The target was an 8-oxo-dGTP diphosphatase from the Terrabacteria group, possibly one domain of the protein: MITVVVALIEKDNKYLIARRSTGSQDVLGKWEFPGGKVENDETEEHAIEREIKEEFEIDIKAIRFLTNNVCEYPSKTIDLRLYECKYLSGEFHLHDHSEYLFVDKNEFINYDLCPTDIPLAEFVKEKRK

The starting design was a 63-residue minibinder: GSYDYYDYYSSEDKYSPKFKEALKRWYNRVYKMYQEAIKNGDSKDKISRLYNRLARIKAALKN

A model of the two together, with the target as the first chain:
Amino acid sequence: MITVVVALIEKDNKYLIARRSTGSQDVLGKWEFPGGKVENDETEEHAIEREIKEEFEIDIKAIRFLTNNVCEYPSKTIDLRLYECKYLSGEFHLHDHSEYLFVDKNEFINYDLCPTDIPLAEFVKEKRK
Amino acid sequence: GSYDYYDYYSSEDKYSPKFKEALKRWYNRVYKMYQEAIKNGDSKDKISRLYNRLARIKAALKN
């Protein structure tokens, strides 16, 4: 099983999405909630904070686990784990994305999200008012 | 480095029923946006982008 953490980063009641500038044709130029693989003996919270620092050079705090999506494939199983995070500080410098936005949860539908992010966006929209 | 878990997908991978239900709901909402864009006389570029989004969601639903 491969554990992937995904950051739901809130700032002023909006949420970070970022547009991919790398990857296969199927995902290039699509929007996502950023994240990455948990590595070595680090905690999931540490992995998320490290990944976001590497990708955007900002500081965030992982607050709590929200939900997961287990995707079972013939060759592998991926556990995609969504965390509530808070923006702390820093200016954005993009390394793997061409752009970023802070978006109201009701506006996610306006962005061409990667397919595996769609259920996460629906969870965020439905979980609160 | 950043890590892109989407690089692990293959054409033989299958989505769960729960995931497919989310894709179906999303498809229906984008389809509504597409119909409204046509009705409102929105730009050809916007209508084409909505059409392409629908096609990609439909392809994902076949996995």

The binder's tyrosine-rich N-terminal loop lay across the target near R20, Y73 and K76. Its first helix covered a largely nonpolar patch around target I109, I118 and P119, and its second reached target K30 and D112. All structures and binding changes described here were computed, not measured. Each round was compared with the parent, the best design up to that point.

The first round swapped Y to P at position 8, in the loop, and R to K at position 56, in the second helix. Y8 had contacted target I2 and K76, while R56 formed a salt bridge with target D112. Predicted binding was essentially unchanged, and the parent stayed. The pose shifted and P8 met target T116, while K56 preserved the charge and the bridge.

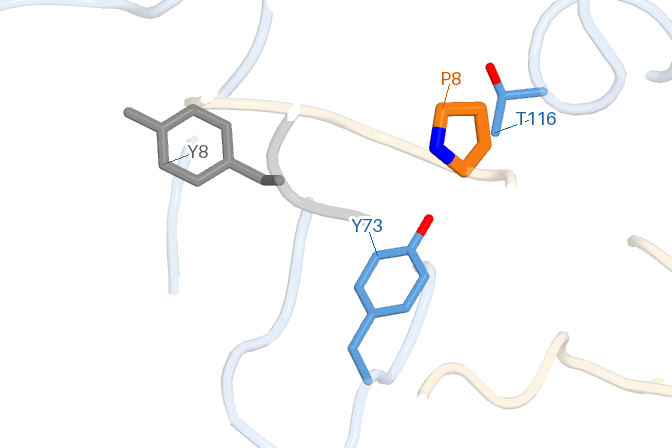
Y to P at position 8 near target Y73 and T116, with the old binder overlaid on the new pose, the old side chain gray, the new orange and target residues blue. Only one of the repeated predictions is pictured each time, with dashes for its possible hydrogen bonds; the text follows the consensus of the predictions, so the two can differ.

Round two changed D to I at position 13, a loop residue that lay against target Y73 and formed a salt bridge with target K76. This gave a predicted gain and a new parent. I13 retained the Y73 contact, and binder K14 acquired a backbone hydrogen bond to target E72. A nonpolar side chain probably suited the aromatic neighbor well enough to outweigh the lost bridge.

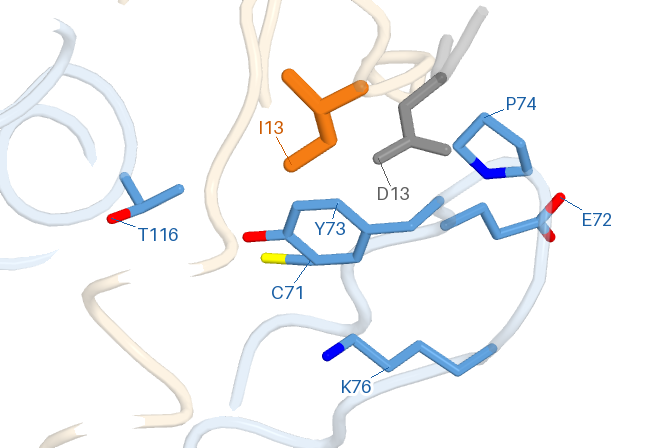
D to I at position 13, with target C71, Y73 and K76.

Next came Y to L at position 9 and W to I at position 26. Y9 had touched target Y73, and W26, in the first helix, had nestled among target F108, I109, L113, I118, A121 and E122. The predicted loss was large, and the pair was dropped. The complex could no longer be modelled reliably. Isoleucine may have been too small for the W26 pocket, although either swap could have contributed.

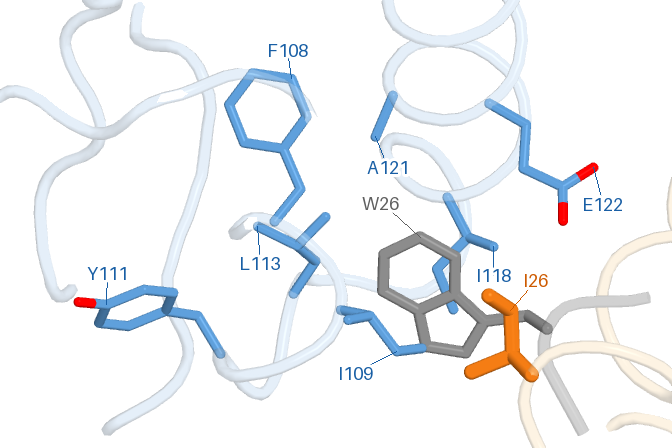
W to I at position 26, with target F108, I109, L113 and I118.

Round four combined Y to P at position 9, again beside target Y73, with F to A at position 19, whose ring extended from the first helix to target N69, C71, T116 and P119. A predicted gain carried both forward. P9 only grazed target D26 and A19 kept just P119, but binder Y8 now reached target Y73 and binder Y15 reached target C71. Removing the two rings may have let their neighbors settle into place.

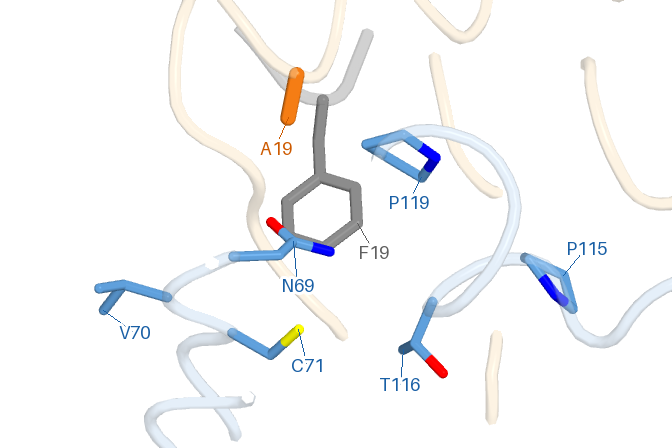
F to A at position 19, with target N69, C71, T116 and P119.

Round five swapped S to E at position 10, whose backbone hydrogen-bonded to target D26, and W to F at position 26, in the nonpolar pocket. The pair became the parent on a predicted gain. E10 kept the bond and added packing against target D26 and P115, despite sharing the charge of D26. F26 still reached target F108, I109, L113 and I118, and binder R56 bonded to the D26 backbone. The smaller ring apparently sufficed, though neither swap was tested alone.

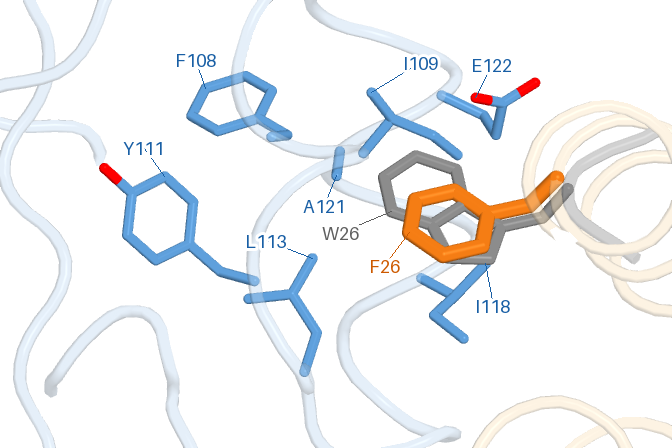
W to F at position 26, with target F108, I109, L113 and I118.

Two loop swaps followed: Y to A at position 5, which had contacted target V4, and E to L at position 12, which had contacted target P74. Predicted binding held level, so neither was kept. A5 brushed target K76 and L12 stayed on P74, suggesting that neither original side chain was essential.

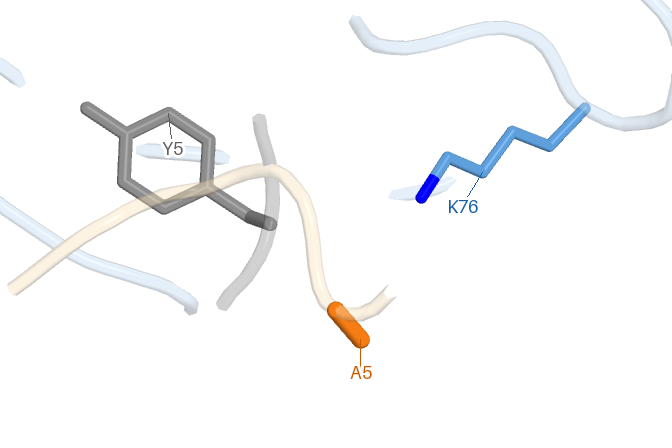
Y to A at position 5 near target K76, with the old binder overlaid on the new pose.

In round seven, R to Q at position 53 altered a second-helix residue that touched target D112 and hydrogen-bonded to the backbone of target I109 and Y111. The prediction hardly moved, and the parent stood. Q53 made the same contacts, so hydrogen-bond donation probably mattered more here than charge.

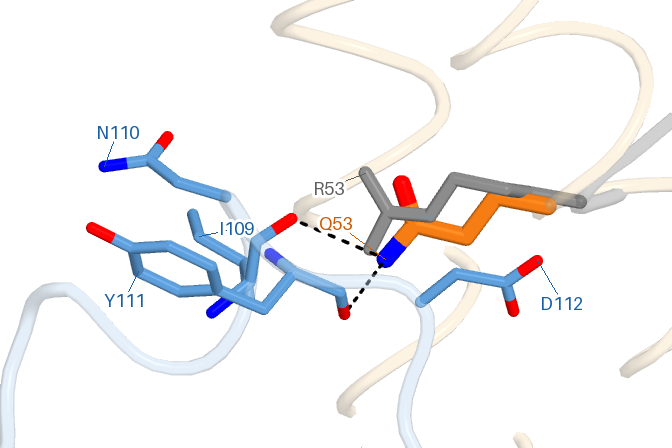
R to Q at position 53, with target I109, Y111 and D112.

Round eight changed R to K at position 25, the first-helix residue in a salt bridge with target E122. With no predicted gain or loss, it was set aside. K25 paired with target E126 instead, apparently an even trade.

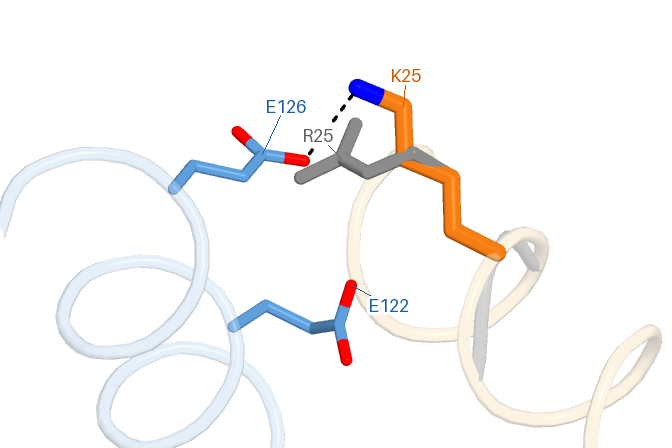
R to K at position 25, with target E122 and E126.

Round nine paired A to I at position 19, against target P119, with R to E at position 56, which had engaged target D26, K30, D112 and P115. A large predicted loss ruled them out. I19 added contact with target N69. E56 bridged to K30 but lost the D26 and P115 contacts and placed a negative charge beside D112. That repulsion was a plausible cause, as was renewed bulk at position 19.

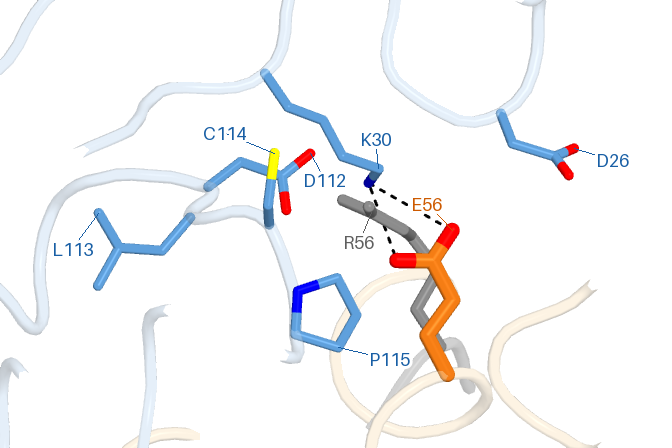
R to E at position 56, with target D26, K30, D112 and P115.

The tenth round swapped S to Y at position 2, loosely near target G35, G36, E51 and E55, and V to L at position 30, on target I109 from the first helix. Predicted binding stayed about the same, as did the parent. Y2 found no stable partner and L30 remained on I109, so the extra bulk seemed to add little.

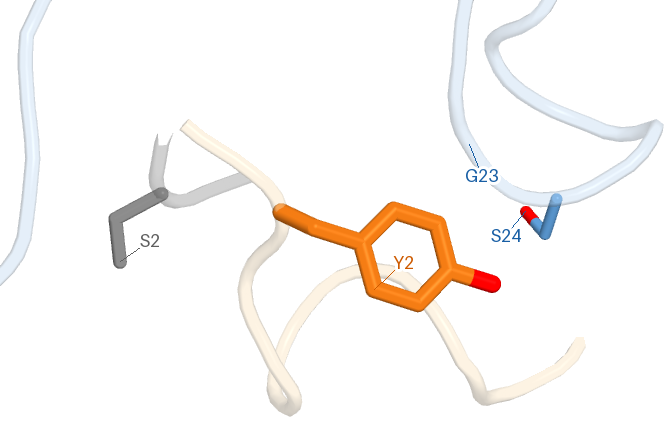
S to Y at position 2 near target G23 and S24, with the old binder overlaid on the new pose.

Round eleven made E to H at position 12 and V to A at position 30, which had rested on target P74 and I109, respectively. The result was a predicted loss, and both were discarded. H12 kept its contact, but A30 scarcely reached I109, and binder R56 lost its bond to target D26. Thinner cover over I109 may have been responsible, although the histidine could not be excluded.

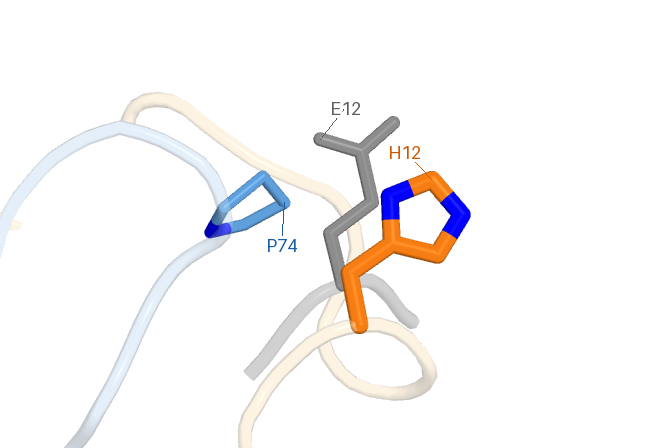
E to H at position 12, with target P74.

G to S at position 1 then modified the N-terminus, which had only skimmed target D96. It made no real predicted difference and was not retained. S1 made glancing contacts around target G35 and E55, consistent with a loosely held tip.

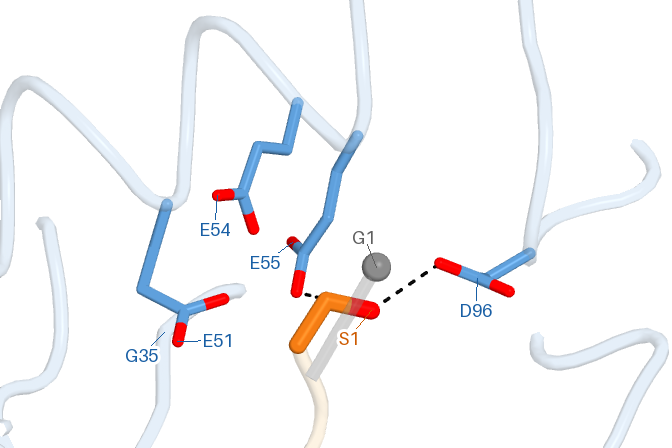
G to S at position 1, with target G35, E51, E54, E55 and D96.

Round thirteen swapped S to M at position 16, in the loop and lightly touching target V70, and F to L at position 26, in the pocket. The parent remained after a large predicted loss. The pose shifted, and M16 met target C71 and T116, but L26 held only target I109. An underfilled pocket seemed likely, though the methionine might also have displaced the loop.

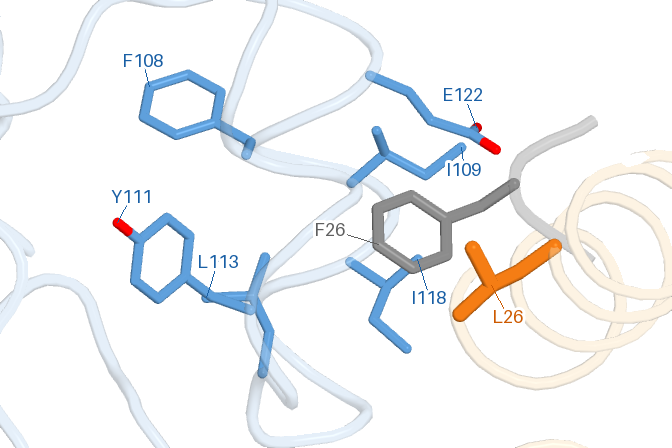
F to L at position 26, with target F108, I109, L113 and I118.

Round fourteen introduced S to P at position 2, at the fringe of the site, and K to M at position 62, in the second helix and without a lasting target contact. The outcome was a predicted tie, leaving the parent in place. P2 made only faint contacts and M62 none that persisted, so both probably lay outside the working interface.

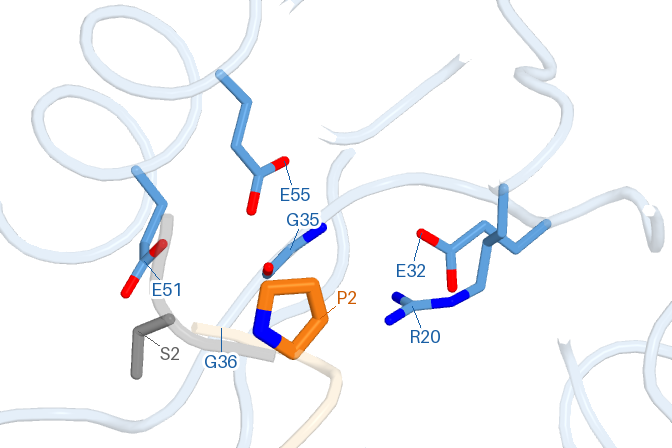
S to P at position 2 near target R20, E32 and E55, with the old binder overlaid on the new pose.

Round fifteen joined L to F at position 23, on target I118 and P119, with F to L at position 26, the pocket residue one helical turn away. Both were rejected on a large predicted loss. F23 kept the same partners, whereas L26 reached only target I109 and I118. Every aliphatic swap at position 26 had accompanied a large predicted loss, suggesting a need for a ring that one at position 23 could not meet.

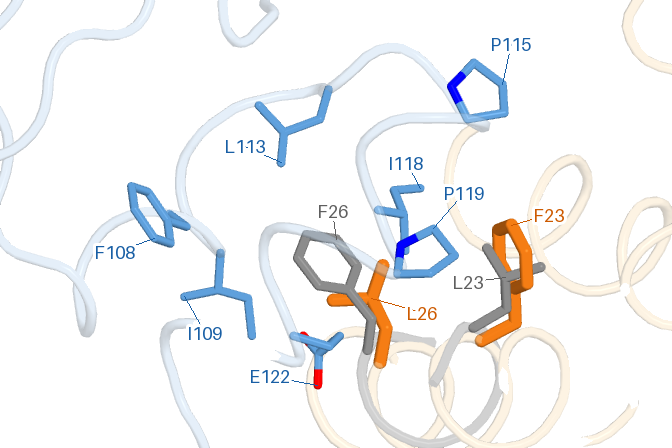
L to F at position 23 and F to L at position 26, with target F108, I109, L113, I118 and P119.

In round sixteen, L to V at position 23 and M to K at position 33 changed first-helix residues lying on target I118 and P119 and on target I109, respectively. A predicted loss followed, and the parent was kept. Both new residues retained those partners, but binder R56 lost contact with target D26 and K30. Shorter reach at position 23, or a charge beside nonpolar I109, may have loosened the fit.

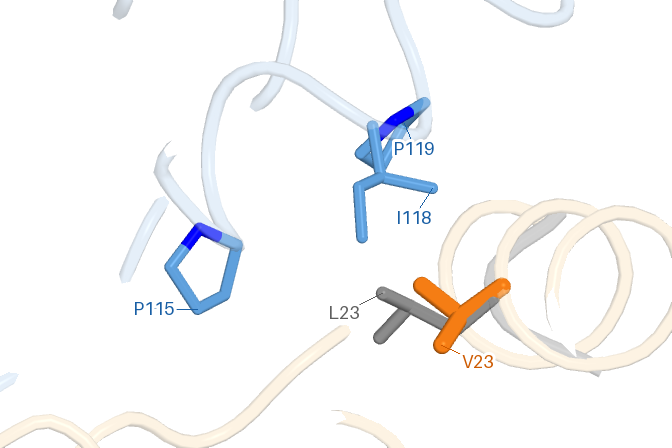
L to V at position 23, with target P115, I118 and P119.

Round seventeen swapped D to Q at position 4, a loop residue with no consistent target partner by then. Predicted binding was unaffected, and the swap was not adopted. Q4 reached target V27, apparently to little benefit.

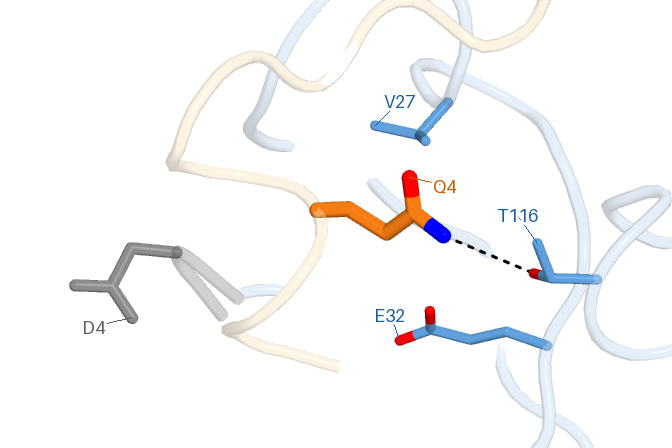
D to Q at position 4 near target V27, E32 and T116, with the old binder overlaid on the new pose.

Round eighteen changed I to Y at position 13, which had sat against target C71 and Y73. This brought a predicted loss, so isoleucine stayed. Y13 kept Y73 but exchanged C71 for target T116, and binder E10 no longer packed against target D26. The larger ring probably fitted this spot less well.

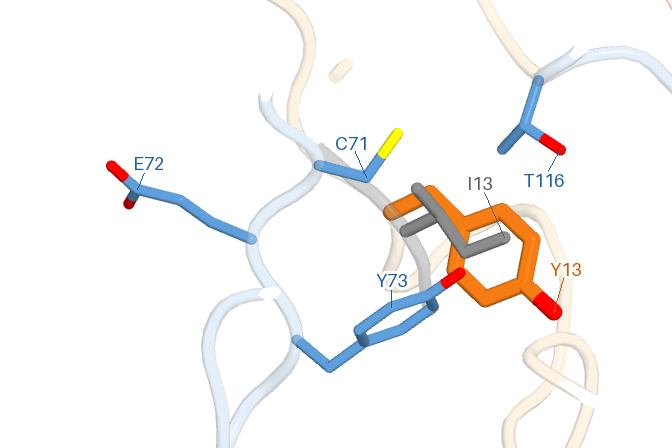
I to Y at position 13, with target C71, Y73 and T116.

The best design was therefore that of round five, a large predicted gain over the start, with a confidently modelled interface. It carried P9, E10, I13, A19 and F26: GSYDYYDYPESEIKYSPKAKEALKRFYNRVYKMYQEAIKNGDSKDKISRLYNRLARIKAALKN

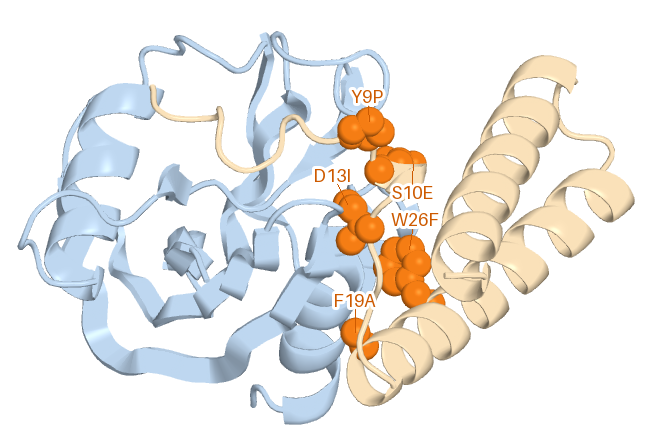
The whole final complex, with the target pale blue, the binder pale orange and side chains differing from the start as orange spheres.

Overall, the predictions favored an aromatic residue, particularly F, at binder position 26, filling the pocket of target F108, I109, L113 and I118. Around it, they favored medium-sized nonpolar residues at binder positions 23, 30 and 33 to cover target I109, I118 and P119. In the binder loop, I at position 13 suited target C71 and Y73 better than D or Y, and this was the only gain traceable to one swap. P9, A19 and E10 were favored only as members of pairs. The polar rim accepted R or K at binder position 56 beside target D112, R or Q at position 53 against the target backbone, and R or K at position 25, while the N-terminal tip offered little. On the evidence of paired swaps, the predictions discouraged aliphatic residues at position 26, bulk at 19, a negative charge at 56, and shrinking or charging the side chains over the nonpolar patch.